# Nanobody variants against LSm3

The target is U6 snRNA-associated Sm-like protein LSm3.

Target sequence: MADETEQVPAINVKEPLDLIRLSLDERIYVKMRNERELRGRLHAYDQHLNMVLGEAEETVTTVEIDEETYEEVYRTTKRNISMLFVRGDGVILVSPPSMRAPI

Starting nanobody, numbered sequentially along the chain: QLQLVESGGGLVQAGGSLRLSCTASGSTFLMGWFRQGPGKEREFVASIFWDSGSTYYADSVKGRFTISRDNAKNTLYLQMNSLKSEDTAVYYCAAIGGDGEVYEFSHWGKGTRVTVSS

Computed backbone of the complex, before any changes:
Amino acid sequence: MADETEQVPAINVKEPLDLIRLSLDERIYVKMRNERELRGRLHAYDQHLNMVLGEAEETVTTVEIDEETYEEVYRTTKRNISMLFVRGDGVILVSPPSMRAPI
Amino acid sequence: QLQLVESGGGLVQAGGSLRLSCTASGSTFLMGWFRQGPGKEREFVASIFWDSGSTYYADSVKGRFTISRDNAKNTLYLQMNSLKSEDTAVYYCAAIGGDGEVYEFSHWGKGTRVTVSS
């Protein structure tokens, strides 16, 4: 029986998409615009950084001013989404698991 | 607004093949297929990014199903080969429109039934 195993190239990563390709089926972190962060298993991507994430967690942070204290109040909203699709033109940063620990 | 109309469902014997189609009434960013078997939750089958053509498949259908699209006809296809009784389900076409940065499927067809007899 042929065993299909993912092989990490012995040769270095030369392109940003090579780093993303190595993260297939692993949990990644994606920083989006508008204070949105995503964590999820990378199921698929394309050359435009459109991505399919599974078992995803979306975190959105907003800032409000407390009308009584005049202090900034940060509110964090988290959603769990079994399958989440990312439009690449909104991506600021992608962190593969080999570059930092999963949270 | 965005409307999805599926077709191609039917009764087929195990080991057989069937091709589903889904026509979209407007532009999409991503289309895919989901299915819901008897007594089960709706589950993902396959998806395709509309412009790039990049595909993703659930493990249970890899190698047996092929998703494709015809951009000119705004039509999504699912070629299902080597069908098993476990593939019996109502199959739903799903889509994400072209706005926003992070999506869940927001548009759904009414489904087409596939029954695989043994």

Nothing here is measured in a laboratory: the structures are predicted, and each effect is judged from the computed interface.

## 1. Y56N+V102Q

Y56N+V102Q ranks far lower than the start, which remains the working design. Binder Y56 hydrogen-bonds to target H43 and lies against A44 and V52, while binder V102 nestles among target M32, R36, L38 and L84. With polar amides at both positions, no reliable pose emerges. Lost hydrophobic packing is a likely cause, at either site or both.

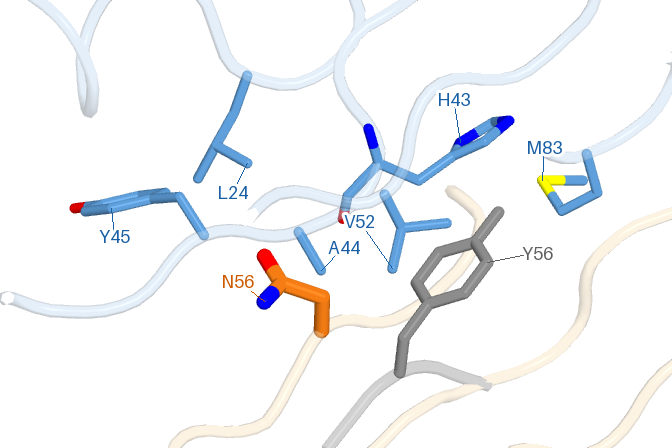
Y56N near target H43, A44 and V52, with the old side chain gray, the new one orange and target residues blue. Throughout, dashed lines are the polar contacts of just the one model drawn; the description keeps to bonds found in a majority of the models.

## 2. G98W

G98W is predicted to be very damaging and is dropped. The glycine only grazes target R87, and the tryptophan candidate cannot be placed with confidence. The loop may lack room for an indole, or may need a backbone conformation that glycine adopts most easily.

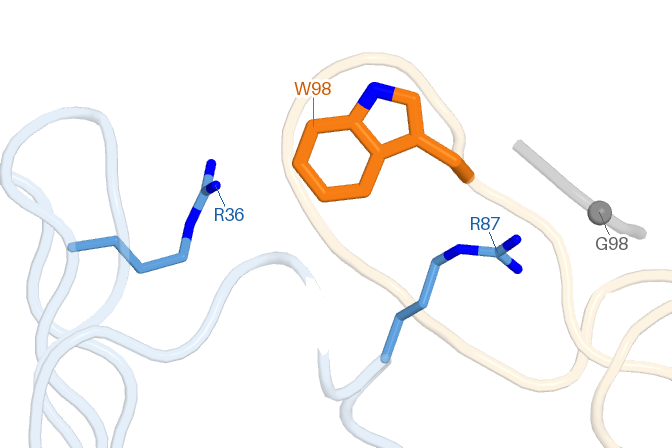
G98W overlaid on the earlier pose, beside target R36 and R87.

## 3. E101K+F105A

E101K+F105A is predicted to bind much worse and is set aside. Binder E101 forms a salt bridge with target R33, and binder F105 rests on target F85. The new complex is too uncertain to interpret, but lysine would put like charges together and alanine removes an aromatic surface. Either could account for the decline.

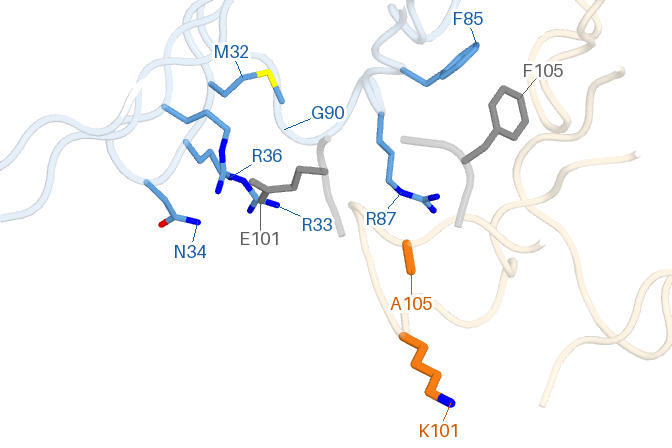
E101K+F105A superposed on the earlier pose, with target R33, F85, R87 and G90.

## 4. F49H

F49H ranks far lower, so phenylalanine stays. Its ring sits against target N50, M51 and V52, and with histidine there is no dependable pose. Since histidine is also a flat ring, this stretch of strand probably needs a larger, less polar one.

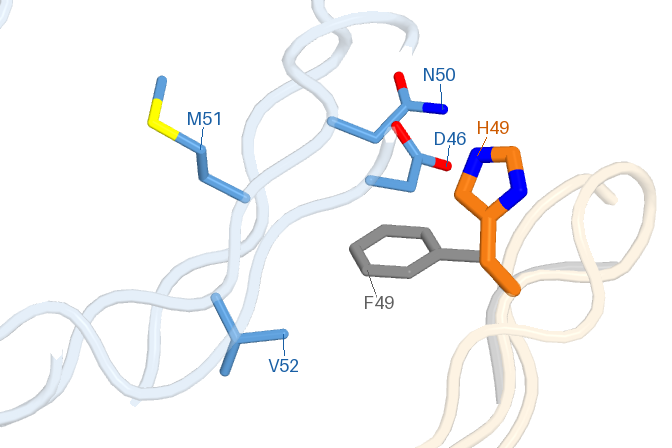
F49H laid onto the earlier pose, next to target D46, N50, M51 and V52.

## 5. E101L

E101L is predicted to be harmful and is not kept. Besides bridging to target R33, the glutamate contacts target G90 and shares a backbone hydrogen bond with R87. The leucine candidate's placement is uncertain. As a lone substitution, it suggests that the acid matters in this arginine-rich corner.

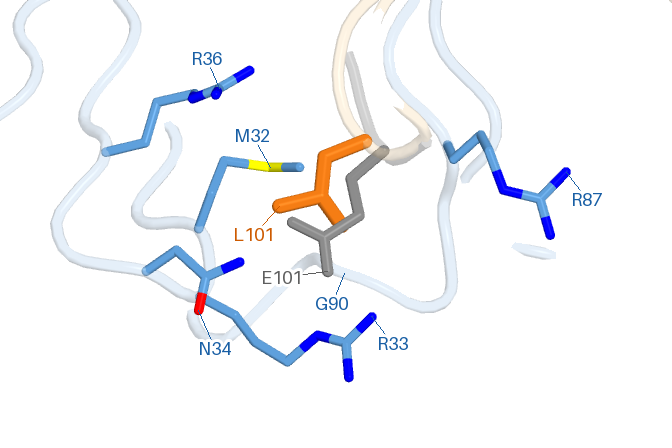
E101L among target R33, R36, R87 and G90.

## 6. L30F+Y56R

L30F+Y56R is predicted to bind worse, leaving the working design unchanged. Binder F30 keeps target F85 and adds A44 and V52. Binder R56 gives up those last two and forms a salt bridge with target D25, but also approaches the positive R41. Nearby, binder F29 trades target N50 and R87 for F85. Repulsion or this repacking may outweigh the new contacts.

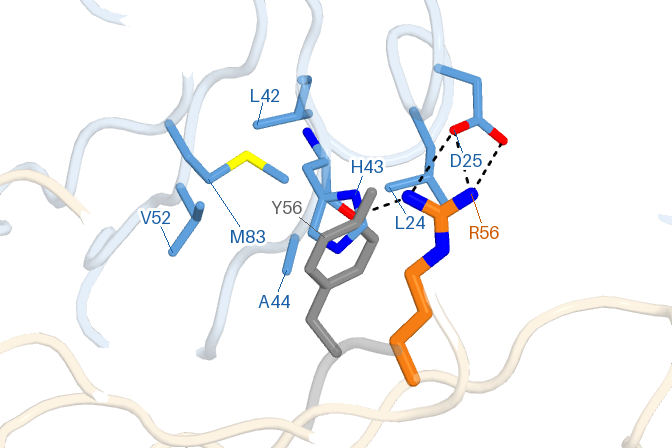
Y56R with target L24, D25, H43, A44 and V52.

## 7. Y56N+E101Y

Y56N+E101Y is predicted to be severely damaging and is discarded. No trustworthy pose remains to inspect. The pair removes both the ring covering target H43, A44 and V52 and the charge facing target R33, and either loss could be responsible.

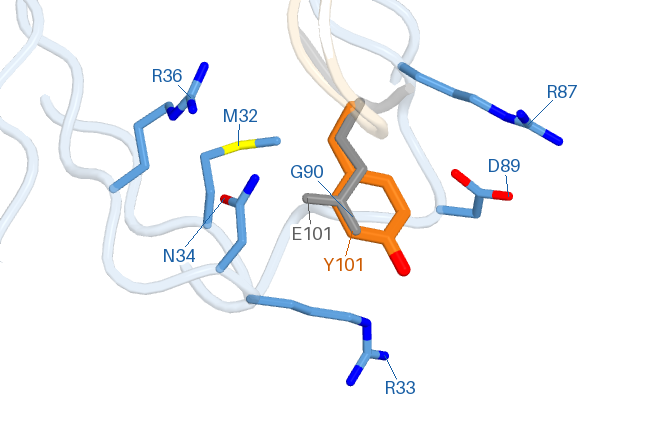
E101Y near target R33, R87, D89 and G90.

## 8. Y56W+Y103L

Y56W+Y103L ranks higher and becomes the working design. Tryptophan covers target H43, A44 and V52 as tyrosine did, without the hydrogen bond. Binder L103 retains the backbone bond to target F85 and now leans on that residue instead of R87. Binder F49 gains target A44 and Y45, although binder S52 lets go of target D46. Better nonpolar packing is a plausible reason, but neither substitution can be credited alone.

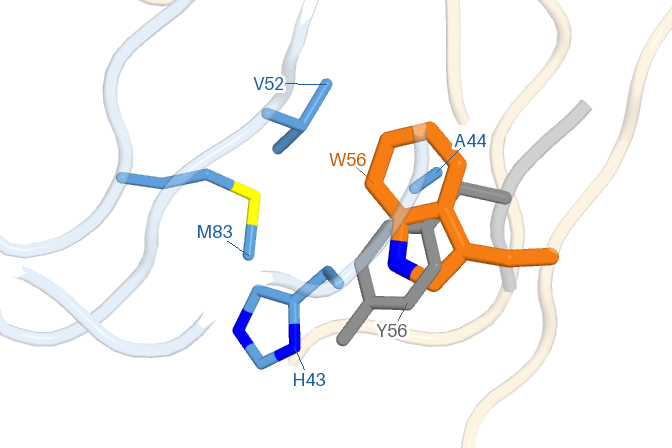
Y56W against target H43, A44, V52 and M83.

## 9. F49L

F49L is predicted to bind far worse and is rejected. In the working design, the phenyl ring spans target A44, Y45, N50, V52 and F85, whereas leucine merely brushes F85. New contacts elsewhere, including a backbone bond from binder F105 to target M83, apparently cannot replace that central packing.

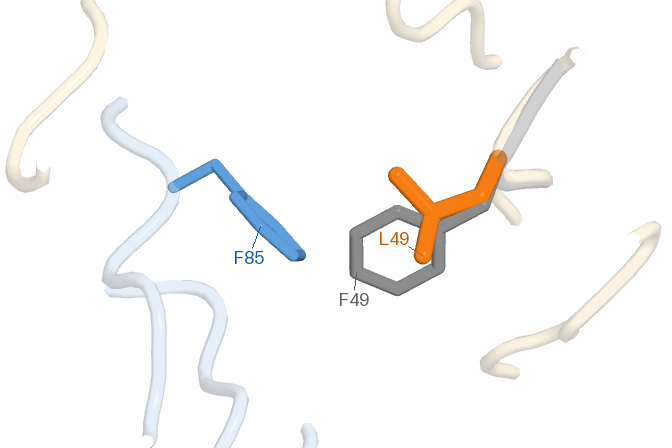
F49L beside target F85, with the old binder laid onto the new pose.

## 10. F29D

F29D is predicted to be advantageous and is carried forward. Aspartate preserves the contact with target F85 and adds a salt bridge to R87, the likeliest source of the gain. Elsewhere, binder S52 recovers its hydrogen bond to target D46, and binder W56 reaches target M83.

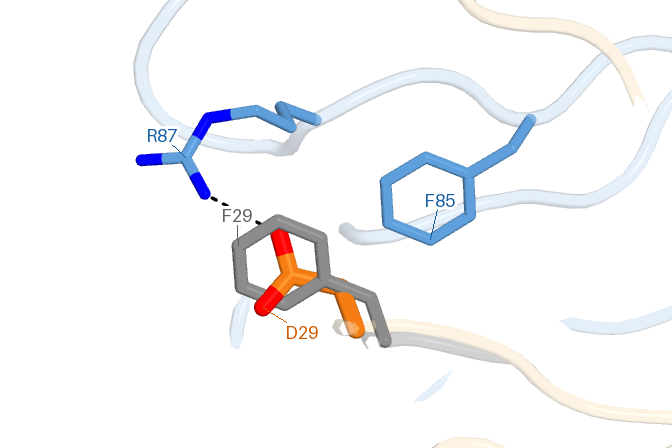
F29D alongside target F85 and R87.

## 11. E104L+F105R

E104L+F105R ranks far lower and goes no further. Binder E104 pairs with target R79 and touches I81, while binder F105 lies on target M83. The candidate has no well-defined pose. Removing an acid and adding a base near target R79 probably makes a poor electrostatic match, though the lost ring may also count.

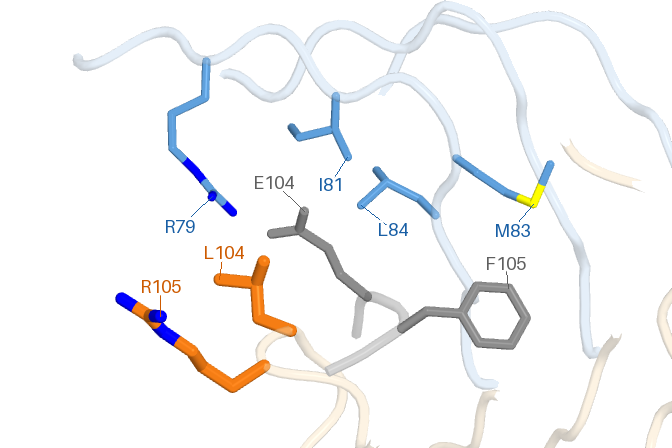
E104L+F105R overlaid on the earlier pose, with target R79, I81, M83 and L84.

## 12. S52K+E101T

S52K+E101T is predicted to be very harmful and is dropped. Lysine loses serine's hydrogen bond to target D46 and finds no stable partner. Threonine keeps the backbone bond to target R87 but cannot form the salt bridge to R33. The nanobody shifts, and its D29 parts from target F85 and R87, so the damage seems to spread beyond the substituted sites.

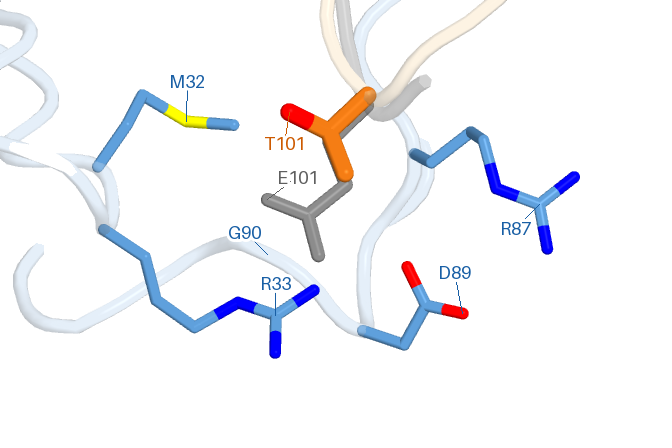
E101T with target M32, R33, R87, D89 and G90.

## 13. S54K

S54K is predicted to be tolerated, ranking about level with the working design, and is not adopted. Serine scarcely reaches target Y45 and D46. Lysine hydrogen-bonds to the backbone of the former and rests against the latter, which binder F49 stops touching. These peripheral changes appear to matter little.

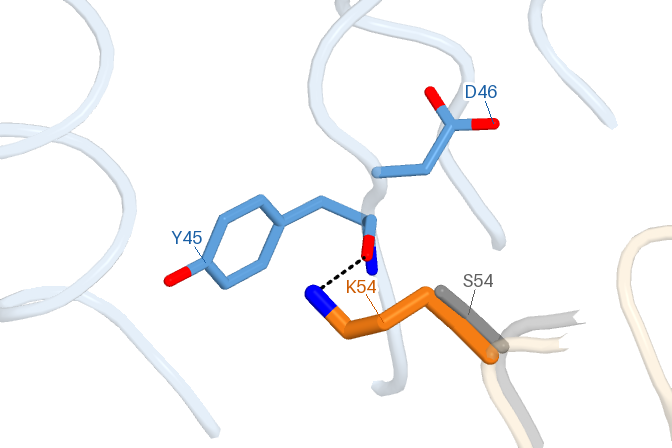
S54K next to target Y45 and D46.

## 14. F49L+E104G

F49L+E104G is predicted to bind worse and is not retained. This time leucine holds on to target A44, Y45, V52 and F85, but loses D46, N50 and M51. Glycine gives up the salt bridge to target R79 and the contact with I81. Both losses may contribute, though the decline is milder than for F49L alone in an earlier background.

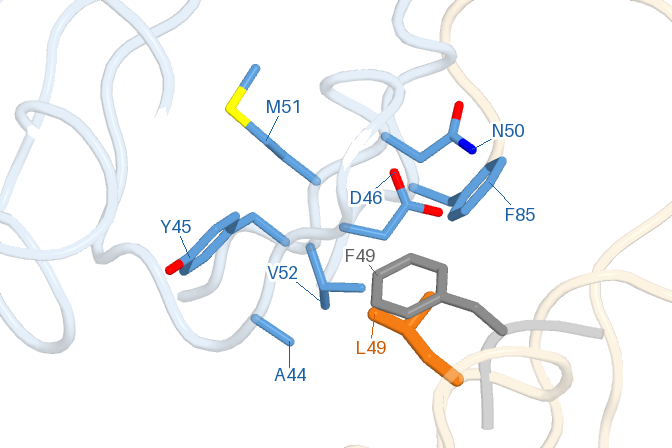
F49L among target A44, Y45, D46, N50, M51, V52 and F85.

## 15. S54Y

S54Y is predicted to be harmless but no real help, so serine stays. The tyrosine only skims target Y45, and binder V102 loses contact with target M32. With both lysine and tyrosine accepted, binder position 54 looks like a permissive spot on the rim.

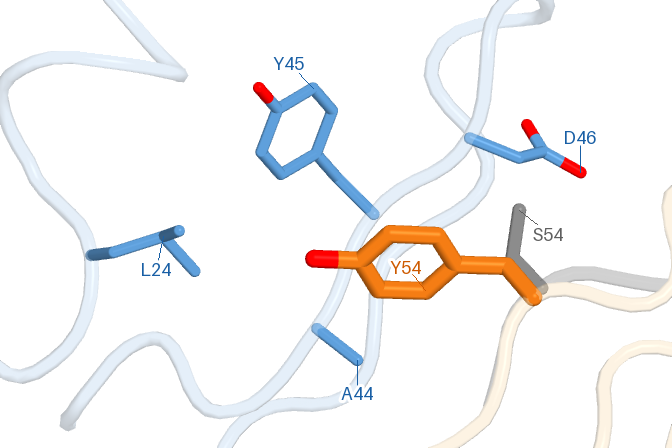
S54Y near target L24, A44, Y45 and D46.

## 16. G100Y+F105W

G100Y+F105W ranks much lower and is set aside. Tyrosine, like glycine, hardly meets target R87, and tryptophan sits on target M83 as phenylalanine did. The contacts do not explain the drop.

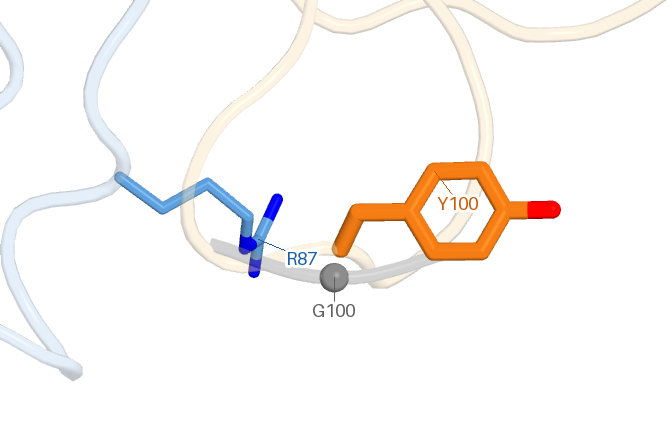
G100Y beside target R87.

## 17. I96V+E101D

I96V+E101D is predicted to bind better and becomes the working design. Valine maintains isoleucine's contact with target F85. Aspartate keeps the salt bridge to target R33 and the backbone bond to R87, and adds a salt bridge to R87 and packing against M32. It remains near the negative target D89. Engaging both arginines probably helps, although the valine's share cannot be separated out.

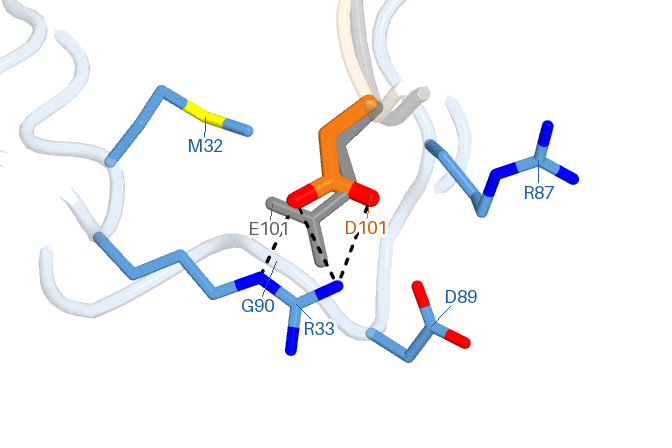
E101D among target M32, R33, R87, D89 and G90.

## 18. D29F+W56Y

D29F+W56Y is predicted to be tolerated, with little change in rank, and is not kept. Binder F29 lies against target F85 and R87, and the salt bridges from binder positions 29 and 101 to that arginine disappear. Binder Y56 hydrogen-bonds to target H43 but leaves A44, V52 and M83. Given the earlier gain from F29D, the contacts do not readily explain the tie; the effect may depend on the surrounding sequence.

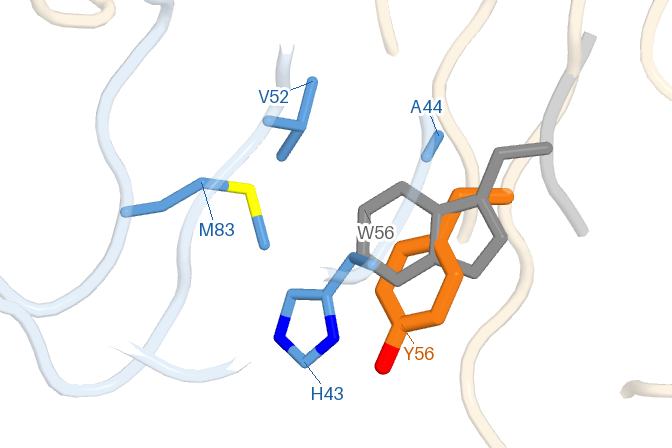
W56Y with target H43, A44, V52 and M83.

## The resulting design

The best design is candidate 17, which carries F29D+Y56W+I96V+E101D+Y103L and ranks far higher than the start.

Final sequence: QLQLVESGGGLVQAGGSLRLSCTASGSTDLMGWFRQGPGKEREFVASIFWDSGSTWYADSVKGRFTISRDNAKNTLYLQMNSLKSEDTAVYYCAAVGGDGDVLEFSHWGKGTRVTVSS

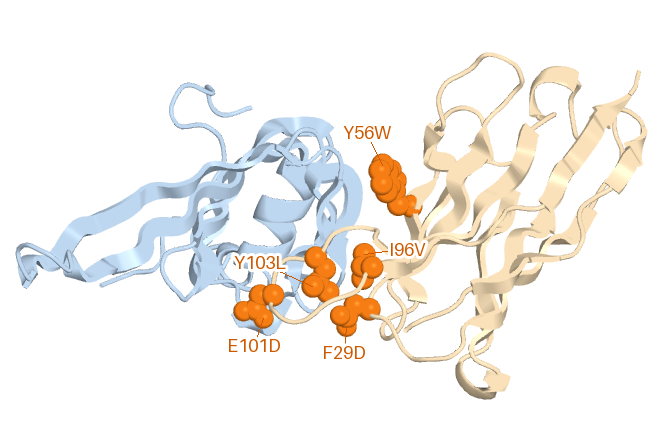
The whole final complex, with the target pale blue, the binder pale orange and side chains that differ from the start as orange spheres.

## What LSm3 wants from a binder

The predictions favor nonpolar packing across the target's strands. The clearest case is binder F49, which covers target A44 to D46, N50 to V52 and F85; histidine and leucine both serve poorly. Binder position 56 suits tryptophan or tyrosine over target H43. Binder L30, V96 and L103 gather around target F85, binder V102 sits among target M32, L38 and L84, and binder F105 meets target M83, although none of these is varied alone.

Around that core, the predictions favor acids facing arginines. Binder position 101 does best with aspartate or glutamate toward target R33, and binder E104 pairs with target R79. Binder D29 can help by engaging target R87, but appears dispensable. Backbone hydrogen bonds from binder positions 101 and 103 to target R87 and F85 align the loop along the strand, and binder S52 bonds to target D46.

Binder position 54 has room for variation. The predictions argue against removing the acids at binder 101 and 104, giving up the aromatic packing at 49 and 56, or putting bulk at G98, and possibly at G100 or F105.